A nanobody against a putative Xre family DNA-binding protein from Rhodococcus

The starting design was a 120-residue nanobody that sat against a mostly helical face of this Rhodococcus protein, using all three CDR loops and a little framework. Its binding outcomes and structures, like those of every mutant, were computed and have not been measured.

Target: METAPTARDLAVELGKRIRIERVERGMAQLELVKRTGLADSTIRRIEKGTRDASASQLHTIAGVFGMPLSQLIARAEDSIERQRESQDQ

Starting nanobody: EVQLAESGGGLVEPGGSLRLSCAASGRTFGIKVMGWGRQAPGKQRELVATITRLGGTIYVDSVKGRFTISRDNAKNTVYLQMNSLKPEDTAVYYCNAVFKDRSGYSYESWGQGTQVTVSS

Predicted structure:
């Protein structure tokens, strides 16, 4: 089946985006754990993109960054689009 | 500007199914993300399911395996197939979109809502 694994791409890009947003705010991963109340292993796996985060988990993380979840997702989608454009050139 | 129109809500017995639709109109060119949120009485609105332009999906845990979001990019329409409905799924369901305007600024838009009631 040639259905692109777009859900996996999104999970990886969301993890990367979360790390970027956290680092830009000077926040250690443990601080994100404390602020979200999610398990340390959950945050670690979400940032690695090896766990599909639920909308509730992502909403909580986005709230720490002061943005709605839909905005965080849109930023991750922008990253996927930029990567695909670079590969075409 | 983007306008969102929901349809497909109604009354259904526990275990039943409904399919919600949301059509986007207006300046749909910049739509990045579409999805569904819901708000039960006395609760905050929660994002239930979202789908990106490239087909990536995210669900709240309580609906995984029961709800499926899909998207017809040609029609700028998003669907939510809701199976195995439970009384706790009762809520007003709102369509959601994130789009960029001409200046590159991101906006979030919500529809007017459609009532879903799961009851004996």
């Amino acid at each position: 089946m040639e259905t692109a694994p777009t859900a996996r791409d999104l999970a990886v890009e969301l993890g990367k985006r979360i790390r970027i947003e956290r680092v830009e705010r000077g926040m250690a991963q443990l601080e994100l754990v404390k602020r979200t109340g999610l398990a340390d292993s959950t945050i670690r796996r979400i940032e690695k993109g090896t766990r599909d985060a639920s909308a509730s988990q992502l909403h909580t993380i986005a709230g720490v960054f002061g943005m709605p979840l839909s905005q965080l997702i849109a930023r991750a989608e922008d990253s996927i689009e930029r990567q695909r454009e670079s590969q075409d050139q | 500007e983007v306008q969102l129109a929901e349809s497909g809500g109604g009354l259904v017995e526990p275990g039943g199914s409904l399919r919600l639709s949301c059509a986007a109109s207006g300046r749909t060119f910049g739509i990045k993300v579409m999805g569904w949120g819901r708000q039960a009485p006395g609760k905050q609105r929660e994002l239930v399911a979202t789908i990106t332009r490239l087909g990536g999906t995210i669900y709240v845990d309580s609906v995984k395996g029961r709800f499926t979001i899909s998207r017809d990019n040609a029609k700028n329409t998003v669907y939510l197939q809701m199976n195995s409905l439970k009384p706790e799924d009762t809520a007003v369901y709102y369509c959601n979109a994130v789009f960029k305007d001409r200046s590159g600024y991101s906006y979030e838009s919500w529809g007017q809502g459609t009532q879903v009631t799961v009851s004996s």

Numbering runs sequentially along each chain, without an antibody scheme. The nanobody's Val33 in CDR1, Thr50 and Ile58 in CDR2, Val98 in CDR3 and framework Leu47 covered a largely nonpolar patch around the target's Leu69, Ile73 and Ala74. Alongside, its Lys32, Arg53 and Lys100 made salt bridges to the target's Asp78 or Glu81, and its Thr52 and Leu54 backbone hydrogen-bonded to Glu77. Each mutant was built on and compared with the reference, the best design up to that point.

Against the target, I58F made for a far worse predicted binder. Ile58 had nestled among the target's Leu10, Leu14, Ala55, Leu58 and Ile73, whereas the mutant could not be placed reliably. A rigid ring was probably too bulky for that hollow.

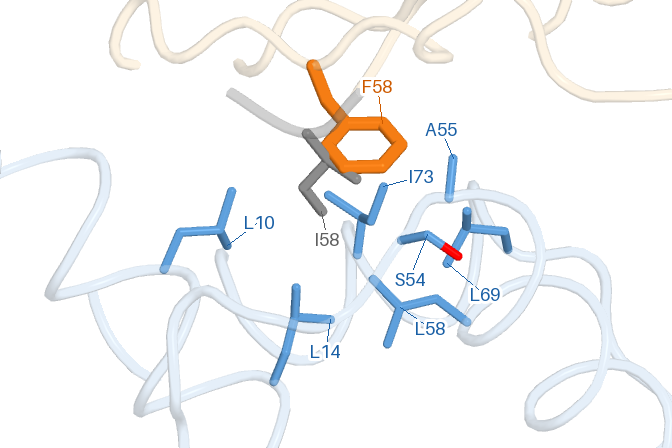
I58F near target Leu10, Leu14, Leu58 and Ile73, with the old side chain gray, the new one orange and target residues blue. Dashes in these pictures mark polar contacts in a single prediction; a bond that most other predictions lack is treated as absent in the text.

Scoring placed G55D, in CDR2, about level with the reference in predicted binding. Neither glycine nor aspartate touched the target consistently, so the charge apparently had nothing to act on.

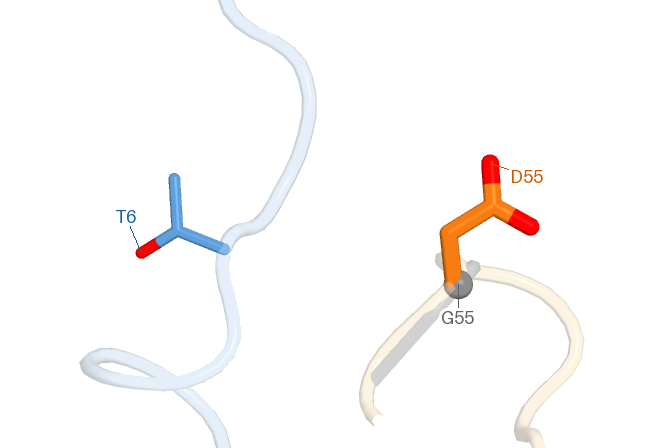
G55D with target Thr6.

With V33D, L54F and Y59W together, predicted binding worsened. Val33 had rested on the target's Ile73 and Ala74, Leu54 on Glu77, Ile80 and Arg84, and Tyr59 had made a backbone hydrogen bond with Ala55. No dependable pose emerged. Burying an aspartate could be costly, but either larger ring might also have been responsible.

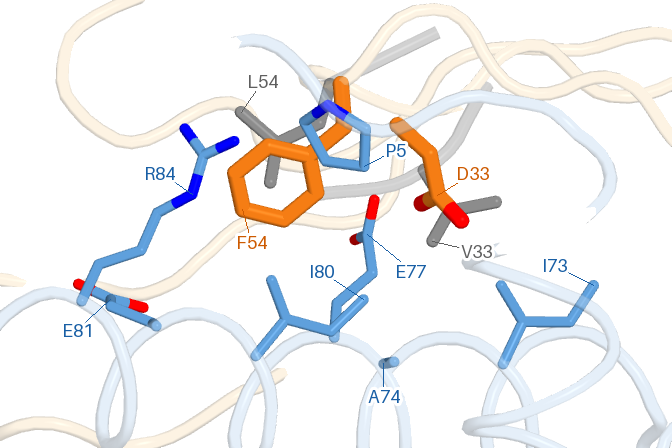
L54F and V33D with target Ile73, Ala74, Glu77, Ile80 and Arg84.

G55R left the predicted binding essentially unchanged. Arginine, like the glycine it replaced, found no lasting partner, so this position seemed indifferent to either charge.

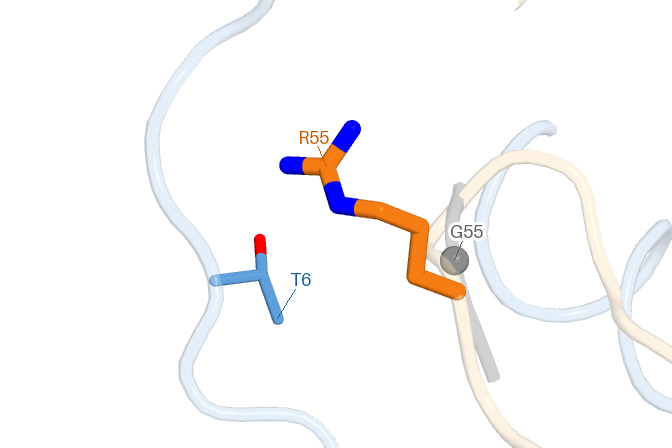
G55R with target Thr6.

I58E fell far below the reference in predicted binding. The isoleucine's nonpolar contacts gave way to an unresolved pose, plausibly because a carboxylate gains nothing among leucines to repay its lost water. With the phenylalanine result, this suggested that both shape and hydrophobicity mattered here.

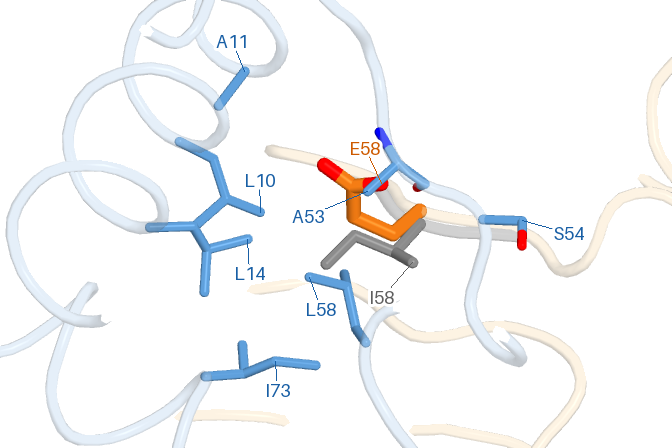
I58E laid onto the earlier design's pose, with target Leu10, Leu14, Leu58 and Ile73.

For K100R, predicted binding held. Arginine preserved the lysine's salt bridge to the target's Asp78 and lay against that residue, while the nanobody's Glu108 gained contact with Pro68. Either cation appeared to serve, and the starting design remained the reference.

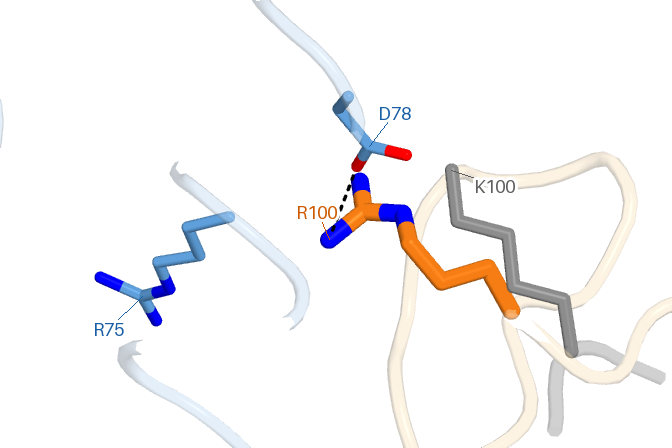
K100R with target Arg75 and Asp78.

V98L produced a better predicted binder. Valine had touched the target's Ser70 and Ala74, while leucine settled on Ser70. Elsewhere, the nanobody's Val33 gained Ser70 and its Glu108 gained Pro68, although Leu54 left Arg84 and Lys100 lost its bridge to Asp78. The longer side chain may have seated the nanobody better around Ser70. This mutant became the reference.

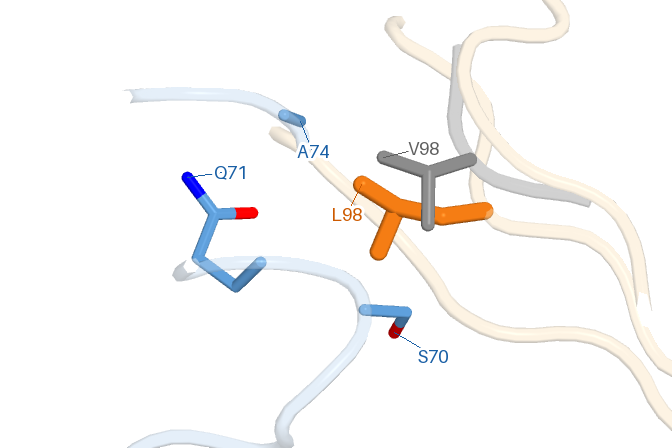
V98L with target Ser70, Gln71 and Ala74.

The combination T50I, T52R and G56N ranked below the reference in predicted binding. Thr50 had touched the target's Ile73, Thr52 had hydrogen-bonded to Glu77, and Gly56 had grazed Leu10. Now the nanobody docked differently, with Ile50 on the target's Leu30 and Lys34, Arg52 bonded to the backbone of target Val33 and Leu38, and Asn56 unengaged. The shift could not be assigned to any one mutation.

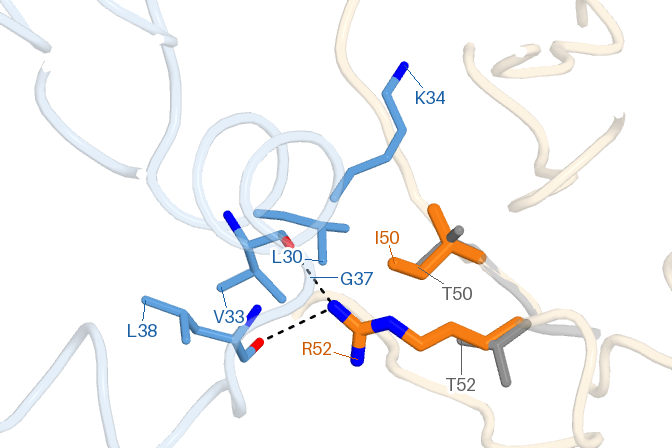
T52R and T50I, with the old binder laid onto the new pose, near target Leu30, Val33, Lys34, Gly37 and Leu38.

V33A weakened predicted binding. The valine had lain across the target's Ser70, Ile73 and Ala74, and with alanine the pose became uncertain. Removing two methyl groups probably left a gap against the helix.

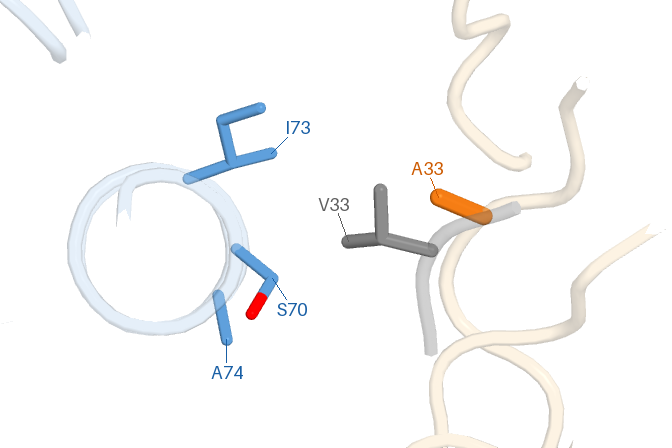
V33A with target Ser70, Ile73 and Ala74.

R53W made for a worse predicted binder. Arginine had supplied a salt bridge to the target's Glu81 and a backbone hydrogen bond to Glu77, whereas tryptophan only brushed both. A neutral ring seemed a poor substitute for a cation on this acidic stretch.

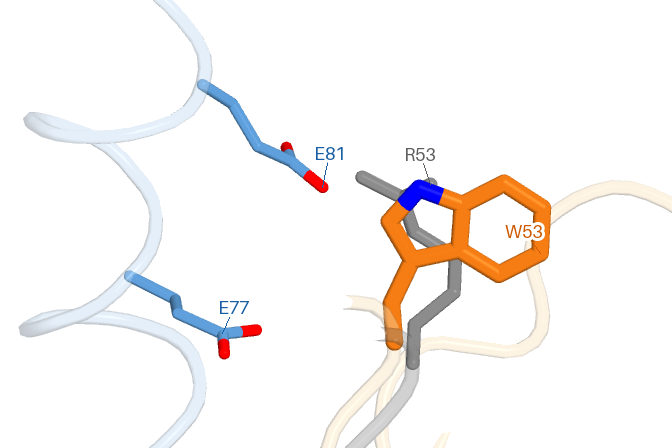
R53W with target Glu77 and Glu81.

Together, G56F, F99Y and E108L placed above the reference in predicted binding. Where Gly56 had scarcely reached the target's Leu10, phenylalanine covered Pro5, Ala7 and Leu10. Position 99 stayed out of steady contact, and Leu108 kept the glutamate's contact with Pro68 without its hydrogen bond to Ser70. Meanwhile the nanobody's Leu47 left Leu69, Ile58 left Leu10, and Arg53 lost its backbone bond to Glu77. The added nonpolar coverage was a plausible explanation, though no mutation was tested alone. All three were carried forward.

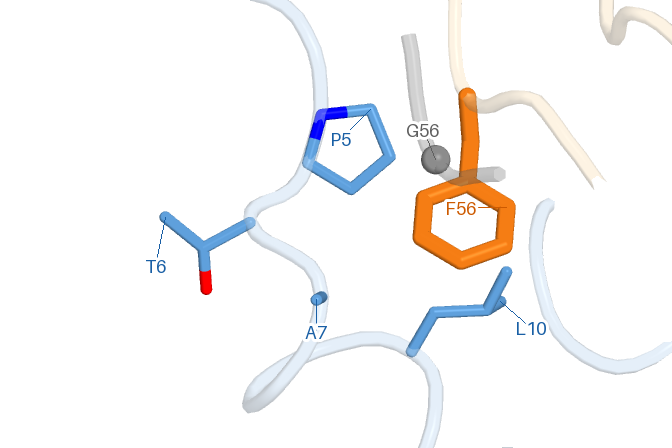
G56F with target Pro5, Thr6, Ala7 and Leu10.

With L54V, predicted binding dropped sharply. Leucine had spanned the target's Pro5, Glu77 and Glu81, with a backbone hydrogen bond to Glu77, but valine kept only Pro5. The nanobody's Ile58 and Tyr59 gained contacts with target Leu58 and Ala55 respectively, evidently without compensating. Valine was probably too short to bridge the N-terminal loop and the acidic helix.

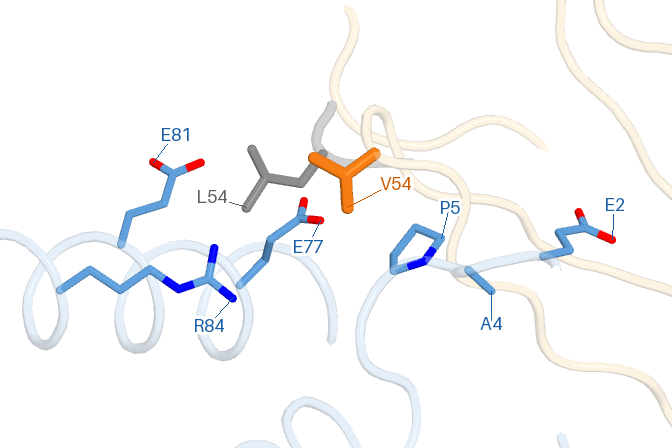
L54V with target Pro5, Glu77, Glu81 and Arg84.

L98D gave a poorer predicted binder. In this reference, leucine lay against the target's Ser70 and Gln71. Aspartate still touched Ser70 and hydrogen-bonded to it and to the Gln71 backbone, but those bonds presumably did not repay the cost of partly burying a charge.

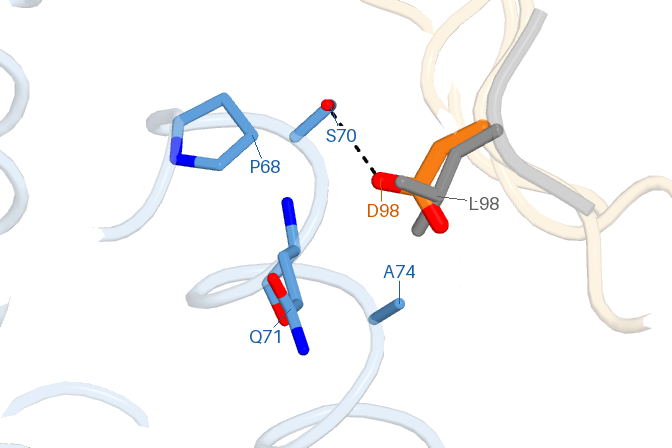
L98D with target Pro68, Ser70, Gln71 and Ala74.

L98A came out far below the reference in predicted binding. With the leucine's cover of target Ser70 and Gln71 trimmed away, no convincing pose remained. Taken together, the variants suggested that this position needed bulk, preferably nonpolar.

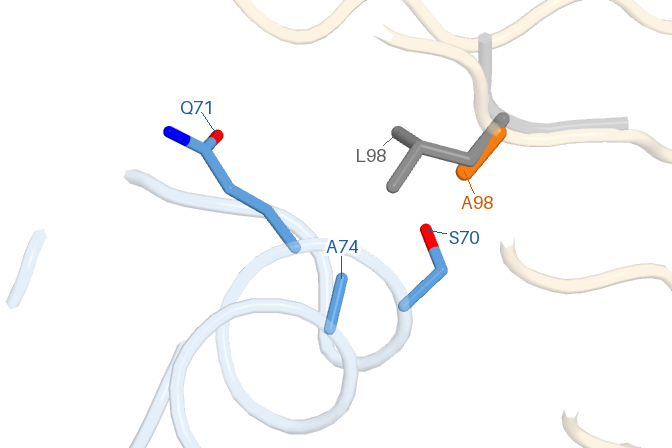
L98A with target Ser70, Gln71 and Ala74.

For V33Y, predicted binding worsened greatly. Valine had fitted against the target's Ser70 and Ala74, while the tyrosine mutant had no trustworthy placement. Since alanine had also fared worse, the space appeared to suit something close to valine in size.

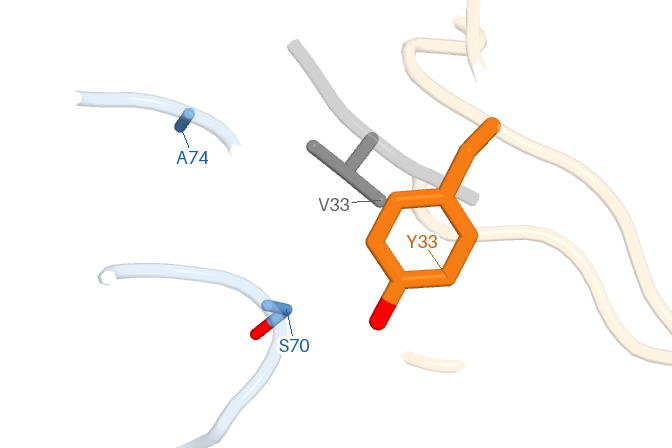
V33Y with target Ser70 and Ala74.

Y59F made little difference to predicted binding. Tyrosine had by then only skimmed the target's Ala55. Phenylalanine restored the backbone hydrogen bond there, and the nanobody's Leu47 regained Leu69, but these contacts brought no clear benefit. The hydroxyl seemed dispensable, and the reference kept Tyr59.

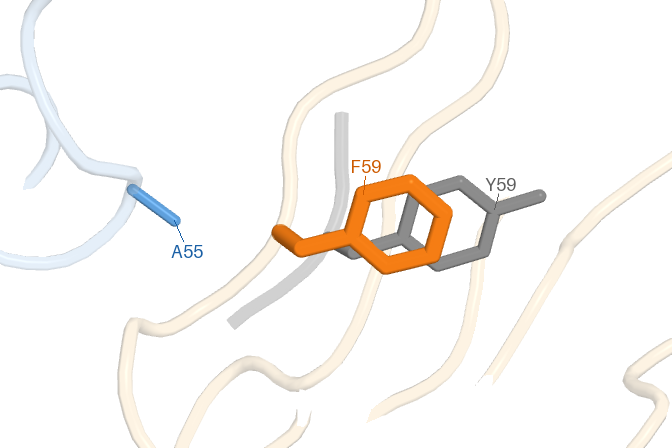
Y59F with target Ala55.

Scoring put T50L above the reference in predicted binding. Threonine had been left with a glancing contact to the target's Ile73, whereas leucine lay against Leu69 and Ser70. The longer, nonpolar side chain probably filled spare room there, and the mutation was kept.

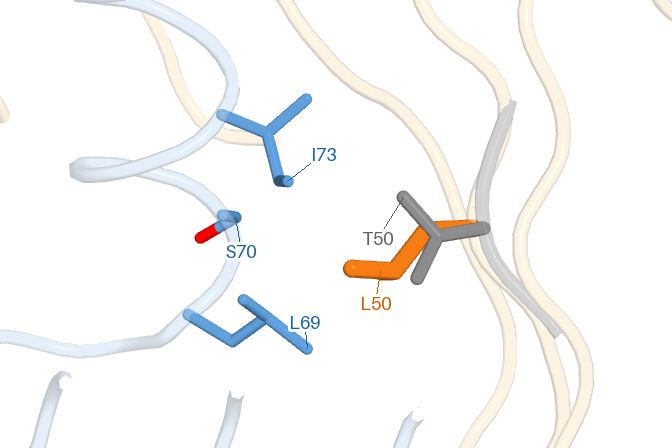
T50L with target Leu69, Ser70 and Ile73.

That mutant was the best design overall, carrying T50L, G56F, V98L, F99Y and E108L. Its predicted binding was far better than the starting design's, although the modelled interface was only moderately confident.

Final nanobody: EVQLAESGGGLVEPGGSLRLSCAASGRTFGIKVMGWGRQAPGKQRELVALITRLGFTIYVDSVKGRFTISRDNAKNTVYLQMNSLKPEDTAVYYCNALYKDRSGYSYLSWGQGTQVTVSS

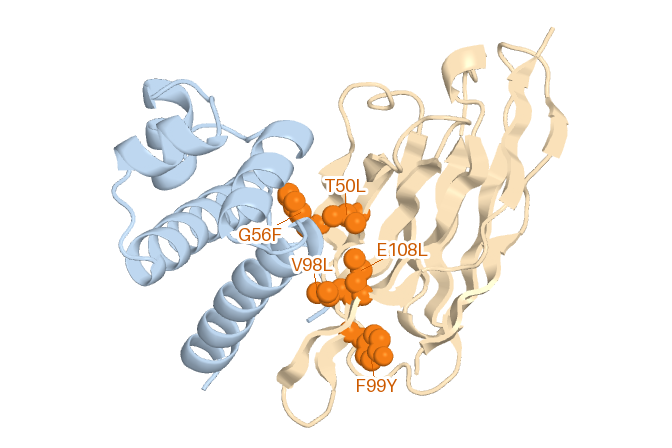
The final complex, with the target pale blue, the nanobody pale orange and side chains that differ from the start as orange spheres.

For this target, the predictions favored closely fitted aliphatic side chains over the surface from Leu69 to Ala74: valine at nanobody position 33, leucine at 50 and 98, and isoleucine at 58. They also favored leucine at 54, reaching from the target's Pro5 to Glu77 and Glu81. Phe56 over the target's N-terminal region and Leu108 on Pro68 belonged to the favored set, though only as part of a combination.

Along the target's acidic stretch, the favored design kept Thr52 bonded to Glu77 and cations at 32, 53 and 100 facing Asp78 and Glu81. Of those cations, only 53 and 100 were varied, and 100 accepted lysine or arginine. Position 55 tolerated either charge, and 59 either tyrosine or phenylalanine. The predictions argued against rings at 33, 53 or 58, carboxylates at 58 or 98, and shorter side chains at 33, 54 or 98.